Substitutions in an antibody Fv against an ankyrin repeat protein

The target is an ankyrin repeat domain-containing protein from Gammaproteobacteria: MIGHKWKEYGFDRLFDAVLFSPELVPTMIKDEPELLKCENYAGETVLQFFSLEGKLDIVDLLLQCGAVADEWSIYFASEMGHLDVILMLFESGGVPNVRACKNAFMRSNPKKFKAKQMRKLFNSYGYEWRPKSLHEL

The starting binder, with VH and VL each numbered sequentially, is: VH: EVQLVQSGAEVKKPGSSVKVSCKASGGTFSKYLYSWVRQAPGQGLEWMGVINPQKDNTNYAQKFQGRVTITADESTSTAYMELSSLRSEDTAVYYCARHSRRYDSRFSWGQGTLVTVSS VL: NFMLTQPHSVSESPGKTVTISCTRSSGNFRIYYAQWYQQRPGSAPTTVIYENNKRPSGVPDRFSGSIDSSSNSASLTISGLKTEDEADYYCQSVSFSESLVVFGGGTKLTVL

Predicted starting complex, target first:
């Protein structure tokens, strides 16, 4: 279990590396796997942060280095409608809280086409995302 | 446009507690972080702590650890700051501020709440 | 914890350019962006620069921000200085240490 001091320090180092020195990240994580669990002041890991931002290349890098596609990462990508990031998190074995993801996404009043894309994506991985009514089909 | 409306001014005795409210409008309450910042008369801005309502996650400035409690109620879109064991040095204007879940984001400020601690 | 250091005051004449510095003691602005707030007497602060160099809607383009990674400093620059710019200015940044959000001490800008 990483303490607050390690959590705060480790987030900074990994965050800088994925932005400015991505070639070093695999070695950094191999040497310090706990970096993947370090959180910022908002309680977000680096994977969660960039899942919310929709940074596909950074999410891919972190997942390849052993980051866990956790429920919060899927939630944040869903809240922002980042279909490509959600797809990648699912391919990495991520299991969503479907109701939470749906509620977070729908709060932005997304266009019907986008809502259908999100439902299709979740359903294609076997996650039940039901339309609100027949008119949403 | 965001609006943060804070509760009214308070006069408190030393040793008591104060709880200031901050009602947010504009946008989805739980998408943002809510910080509390105080400013003593003639002094600068001093960050007290933050809440992430989505994760129910708080972080406090070391100076206030153990005396401050920041909470949020999504159903009313309201953040709260409670400061206990008040001293005369706690006399200040207390601001709430909304900012994104990104640490590099700008603050949107409430109007401020004057808390006066006097015997 | 880290600190943000600003000059206590600066002054300059209308029409001129002023720069207010903000030096970060540890960490860097490349990772943790600087924000700048203007505060007029009796009012809450308002944002003039965020994410090192971005302006909110309604802030004139004569306000600009920059960073210098070698000196680990941020700068607020106000060109074409107007008397209405007279205010206190605060830089702000973050860290993932226990002090998480830090403000500079503030700079009083006087326009003469």
């Amino acid at each position: 279990m990483i303490g607050h001091k390690w959590k705060e320090y480790g987030f900074d180092r990994l965050f800088d590396a994925v932005l400015f020195s991505p070639e070093l990240v695999p070695t950094m994580i191999k040497d310090e796997p706990e970096l993947l669990k370090c959180e910022n002041y908002a309680g977000e890991t680096v994977l969660q942060f960039f899942s919310l931002e929709g940074k596909l290349d950074i999410v891919d890098l972190l997942l390849q280095c052993g980051a866990v596609a956790d429920e919060w990462s899927i939630y944040f990508a869903s809240e922002m409608g980042h279909l490509d990031v959600i797809l990648m998190l699912f391919e990495s074995g991520g299991v969503p809280n479907v109701r939470a993801c749906k509620n977070a996404f729908m709060r932005s009043n997304p266009k019907k086409f986008k809502a259908k894309q999100m439902r299709k994506l979740f359903n294609s991985y076997g996650y039940e995302w039901r339309p609100k009514s027949l008119h949403e089909l | 446009e965001v609006q943060l409306v804070q509760s009214g001014a308070e006069v408190k005795k030393p040793g008591s507690s104060v709880k200031v409210s901050c009602k947010a409008s504009g946008g989805t309450f739980s998408k943002y972080l809510y910080s509390w910042v105080r400013q003593a008369p003639g002094q600068g801005l001093e960050w007290m702590g933050v809440i992430n309502p989505q994760k129910d996650n708080t972080n406090y400035a070391q100076k206030f650890q153990g005396r401050v409690t920041i909470t949020a109620d999504e159903s009313t879109s309201t953040a709260y700051m409670e400061l206990s064991s008040l001293r005369s040095e706690d006399t200040a204007v207390y601001y709430c501020a909304r900012h994104s879940r990104r640490y590099d984001s700008r603050f949107s400020w409430g109007q401020g709440t004057l808390v006066t601690v006097s015997s | 914890n880290f600190m943000l250091t600003q000059p206590h005051s600066v002054s300059e004449s209308p029409g001129k350019t002023v720069t207010i510095s903000c030096t970060r003691s540890s960490g860097n602005f490349r990772i943790y962006y600087a924000q700048w707030y203007q505060q007029r007497p009796g009012s809450a602060p308002t944002t003039v620069i965020y994410e090192n160099n971005k302006r909110p809607s309604g802030v004139p383009d004569r306000f600009s921000g920059s960073i210098d990674s070698s000196s680990n400093s941020a700068s607020l620059t106000i060109s074409g200085l107007k008397t209405e710019d007279e205010a206190d200015y605060y830089c702000q940044s973050v860290s993932f240490s226990e002090s998480l959000v830090v403000f500079g001490g503030g700079t009083k800008l006087t326009v003469l």

Every structure and binding outcome here comes from computational prediction rather than measurement.

Problem 1. The first step changes K to Y at VH position 55 and F to N at VL position 96. VH K55 touches target G43, Q48 and W72, and VL F96 touches target F11, N40 and Y41. What happens to predicted binding?

Solution. It is impaired, so the starting design remains the current lead. The variant cannot be placed reliably on the target, and neither substitution can be blamed alone.

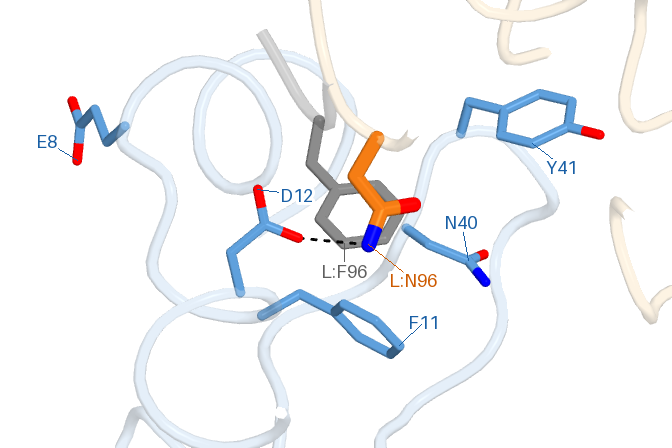
F to N at VL position 96 near target F11, N40 and Y41, with the old side chain gray, the new one orange and target residues blue. These views use one predicted model apiece and draw its polar contacts as dashes; the text follows the consensus of the predictions, so the two can differ.

Problem 2. This step changes only K to A at VH position 55, in CDR-H2. The lysine hydrogen-bonds to the target's Q48 and G43 backbone and lies against its W72. How does predicted binding compare with the current lead's?

Solution. It falls far behind. No dependable pose emerges, but alanine presumably lacks the reach and polar tip for those contacts.

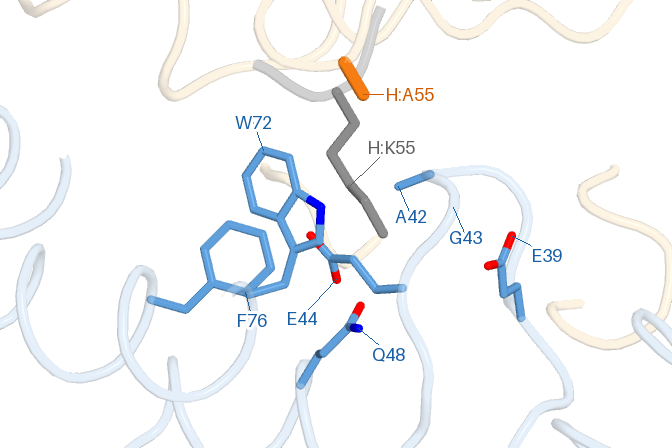
K to A at VH position 55, overlaid on the earlier pose, near target G43, Q48 and W72.

Problem 3. Next comes F to L at VL position 96, in CDR-L3, where the ring meets target F11, N40 and Y41. Does the modelled complex tighten or loosen?

Solution. Neither appreciably, and the lead stands. Leucine keeps those partners and adds a backbone hydrogen bond to target Y41, so another hydrophobic side chain seems adequate in this setting.

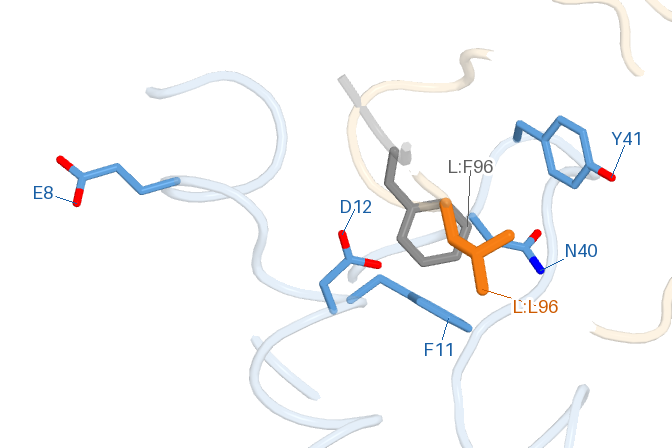
F to L at VL position 96, near target F11, N40 and Y41.

Problem 4. VH N57, in CDR-H2, hydrogen-bonds to the target's G43 backbone. Does N to K at position 57 strengthen predicted binding?

Solution. No, it stays about the same, and asparagine is retained. A salt bridge to target E39 may just offset the costs: the old bond goes, VH N59 stops packing against target Y41, and VL E98 approaches the like-charged target E8.

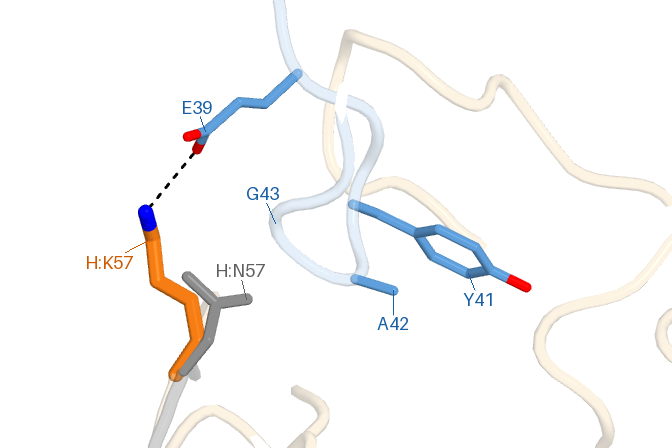
N to K at VH position 57, near target E39 and G43.

Problem 5. This step pairs Q to V at VH position 54 with S to D at VL position 97. The glutamine rests on target W72 and Y75 and hydrogen-bonds to target Y75 and E79, while the serine grazes target E8. What does the pair do to predicted affinity?

Solution. It raises it, and both substitutions enter the current lead. Valine keeps the aromatic contacts without the hydrogen bonds. Aspartate meets target Y9 and D12, bonding to the latter's backbone despite their like charges. VH K55 gains packing against target F76, while VH R101 loses packing against target E44. Either substitution could be responsible.

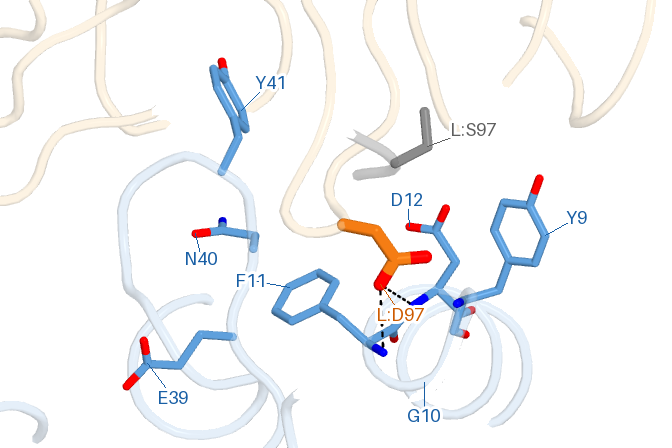
S to D at VL position 97, with the old binder overlaid on the new pose, near target Y9 and D12.

Problem 6. VH R102, in CDR-H3, touches target L52 and forms a salt bridge with target E53. Would a colleague be justified in expecting poorer binding from R to G at position 102?

Solution. No, predicted binding is stronger, and this becomes the current lead. Glycine hardly contacts the target, but VH N52, R101 and Y103 gain packing against target A42, E44 and F50, respectively. A small, flexible residue may let its neighbours settle closer.

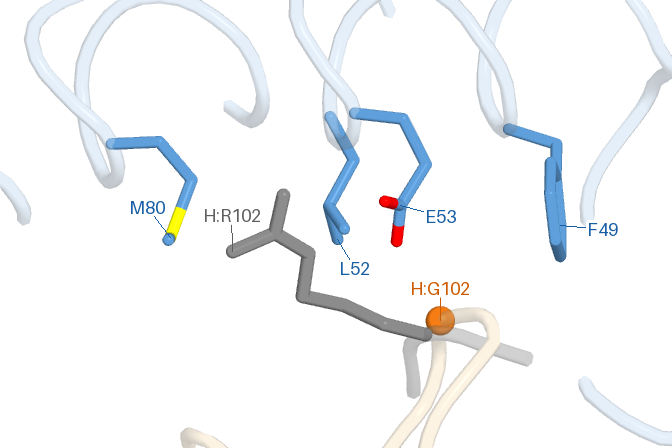
R to G at VH position 102, near target F49, L52 and E53.

Problem 7. VL F96 now touches target F15 as well as F11, N40 and Y41. In this setting, how does F to L at position 96 affect predicted binding?

Solution. It impairs it, so phenylalanine stays. Leucine again bonds to the target's Y41 backbone but misses its F15 and N40, and VH N52 loses packing against target A42. The site now seems to need the larger ring, so a substitution tolerated in one design can be costly in another.

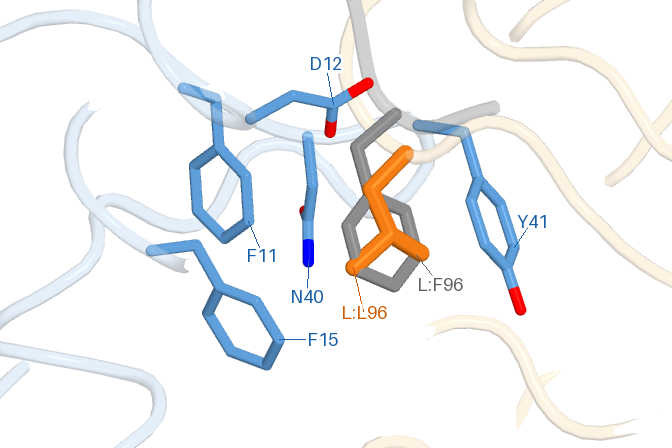
F to L at VL position 96, near target F11, F15, N40 and Y41.

Problem 8. VH Y103, in CDR-H3, nestles against target F15, F49, F50 and E53. How does Y to K at position 103 stack up against the current lead?

Solution. It falls behind in predicted binding and is dropped. Only the hydrogen bond from its backbone to target E53 survives. A charged, flexible chain is probably a poor partner for clustered phenylalanines.

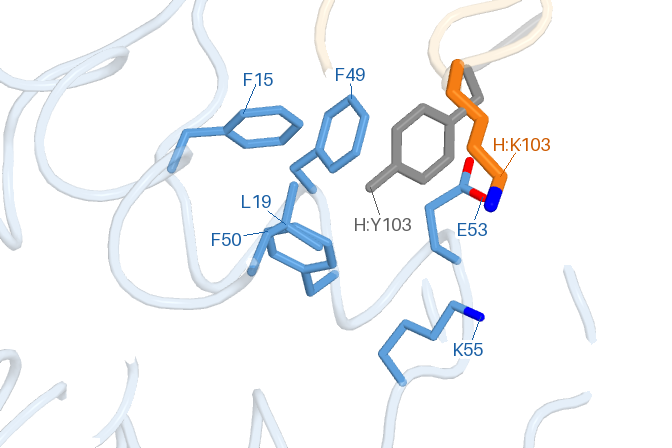
Y to K at VH position 103, near target F15, F49, F50 and E53.

Problem 9. VH V54, in CDR-H2, sits against target W72, Y75 and F76. Does V to E at position 54 tighten or loosen the modelled complex?

Solution. It loosens it greatly, so valine stays. Glutamate hydrogen-bonds to target Y75 and forms a salt bridge with target R107, but leaves the other rings and lies near target E79. Repulsion and lost hydrophobic contact likely outweigh the new bonds.

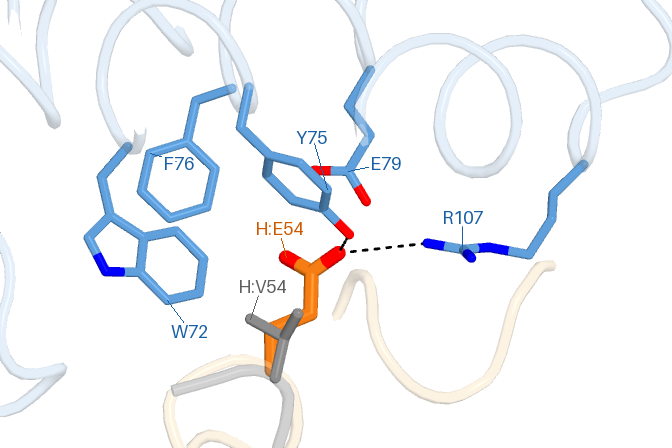
V to E at VH position 54, near target W72, Y75, E79 and R107.

Problem 10. This step changes Y to W at VH position 103, where tyrosine contacts target F15, F49, F50 and E53. Does predicted binding strengthen?

Solution. No, it is about the same, and the lead keeps tyrosine. Tryptophan preserves those contacts and also reaches target L19. Either aromatic ring apparently covers this patch well enough.

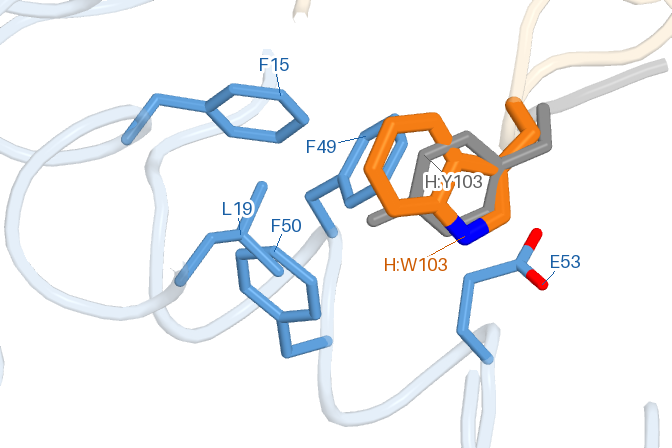
Y to W at VH position 103, near target F15, L19, F49 and F50.

Problem 11. Here R to Y at VH position 101 accompanies F to Y at VL position 96. The arginine forms salt bridges with target E44 and E79 and touches target L52 and F76. The phenylalanine meets target F11, F15, N40 and Y41. What happens to predicted affinity?

Solution. It drops sharply, and neither is kept. Both tyrosines preserve the packing, but the salt bridges vanish and VH N52 loses packing against target A42. Losing the positive charge is a plausible cause, though this step cannot separate the substitutions.

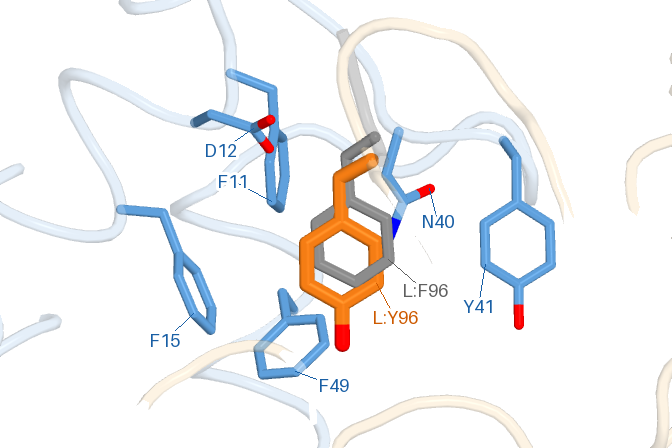
F to Y at VL position 96, near target F11, F15, N40 and Y41.

Problem 12. VL S99, in CDR-L3, touches target Y41. Suppose a colleague expects S to K at position 99 to weaken binding. Does the prediction agree?

Solution. No, the variant is predicted to bind more strongly and becomes the current lead. Lysine reaches target N40 as well as Y41. No salt bridge appears, so its length may matter more than its charge.

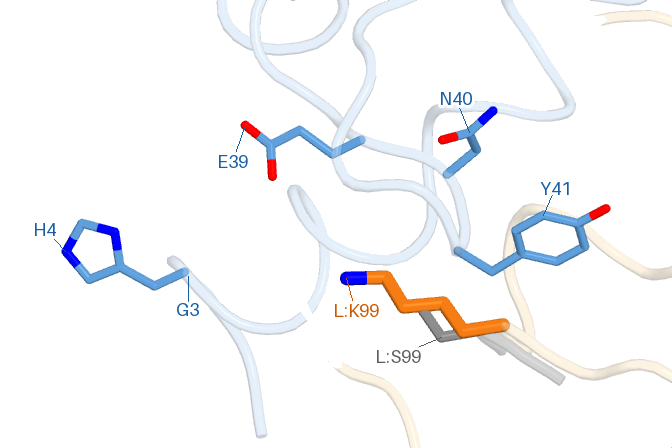
S to K at VL position 99, near target E39, N40 and Y41.

Problem 13. VH K31, in CDR-H1, lies against target E79. What is the effect of K to S at position 31 on predicted binding?

Solution. Essentially none, so lysine stays. Serine hydrogen-bonds to target E79, and VH N57 switches its backbone partner from target G43 to Y41. These look like even trades.

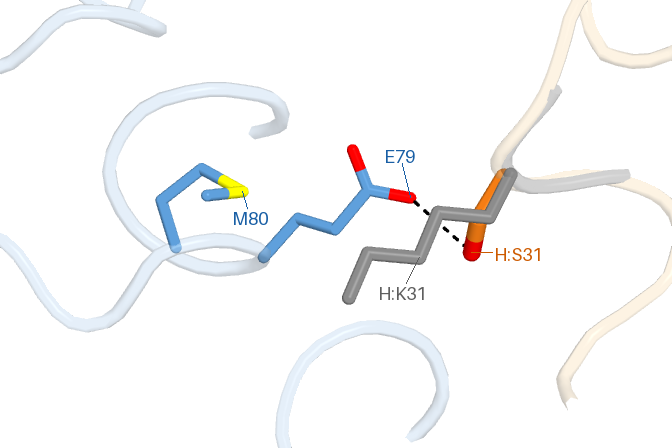
K to S at VH position 31, near target E79 and M80.

Problem 14. VH N52, in CDR-H2, rests on target A42 and hydrogen-bonds to its backbone. Where does N to K at position 52 stand against the current lead?

Solution. Far behind in predicted binding, so it is discarded. Lysine gains a salt bridge to target E44 and contact with target F76 but loses the backbone bond. VH K55 and R101 also lose packing against target G43 and E44, respectively, suggesting that the longer chain crowds its neighbours.

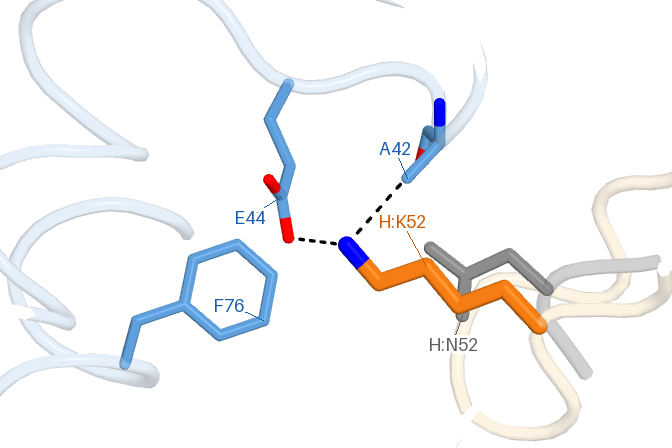
N to K at VH position 52, near target A42, E44 and F76.

Problem 15. VH K55 still bonds to the target's Q48 and G43 backbone and leans on its W72. Does K to N at position 55 make the modelled complex tighter or looser?

Solution. Much looser, and the lead is unchanged. Asparagine keeps only the contact with target W72. Although polar, it is probably too short to make lysine's hydrogen bonds.

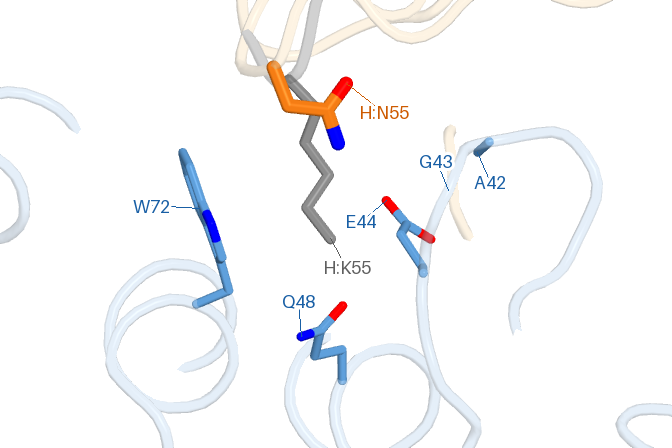
K to N at VH position 55, near target G43, Q48 and W72.

Problem 16. VL D97, in CDR-L3, touches target Y9 and D12 and hydrogen-bonds to the target backbone at F11 and D12. Does D to W at position 97 strengthen predicted binding?

Solution. No, it weakens it, and aspartate stays. Tryptophan lies against target E8, G10 and D12, and its own backbone bonds to that D12, but aspartate's bonds are lost. These seem worth more than added bulk or relief from charge repulsion.

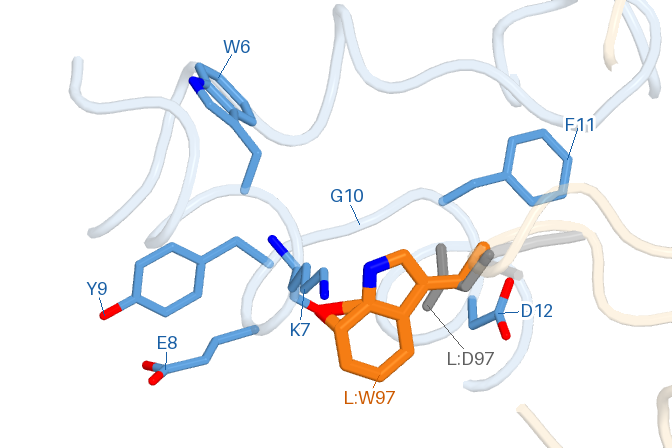
D to W at VL position 97, near target E8, G10, F11 and D12.

The best design comes from step 12. It carries Q to V at VH position 54, R to G at VH position 102, S to D at VL position 97 and S to K at VL position 99. It is predicted to bind far better than the start, with moderate confidence in the modelled interface.

Its sequence is: VH: EVQLVQSGAEVKKPGSSVKVSCKASGGTFSKYLYSWVRQAPGQGLEWMGVINPVKDNTNYAQKFQGRVTITADESTSTAYMELSSLRSEDTAVYYCARHSRGYDSRFSWGQGTLVTVSS VL: NFMLTQPHSVSESPGKTVTISCTRSSGNFRIYYAQWYQQRPGSAPTTVIYENNKRPSGVPDRFSGSIDSSSNSASLTISGLKTEDEADYYCQSVSFDEKLVVFGGGTKLTVL

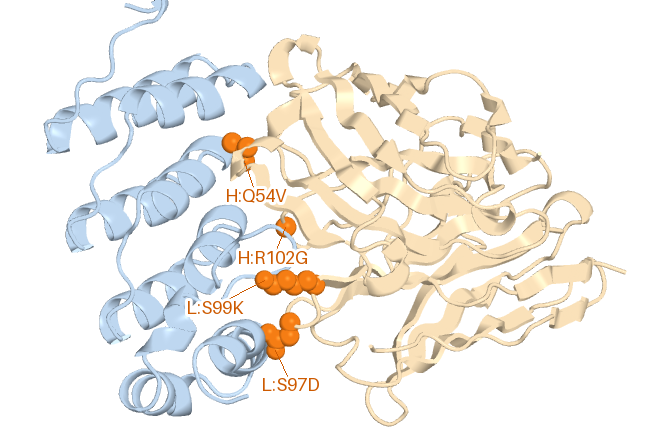
The final complex, with the target pale blue, the binder pale orange and side chains that differ from the start as orange spheres.

In CDR-H2, the predictions favor a compact hydrogen-bonding asparagine at position 52 for the target's A42 backbone, a long lysine at 55 for its G43 and Q48, and valine over glutamate at 54 beside its aromatic rings. In CDR-H3, they favor glycine at 102, an aromatic ring at 103 for target F15, F49 and F50, and probably arginine at 101 for target E44 and E79. In CDR-L3, they favor phenylalanine at 96 and lysine at 99 around target N40 and Y41, with aspartate at 97 bonding to the target backbone.

The predictions argue against shortening VH 55, placing lysine at VH 52 or 103, putting a negative charge at VH 54, shrinking VL 96 or putting tryptophan at VL 97. A new salt bridge brings no predicted gain here when it costs existing packing or hydrogen bonds to the target's backbone.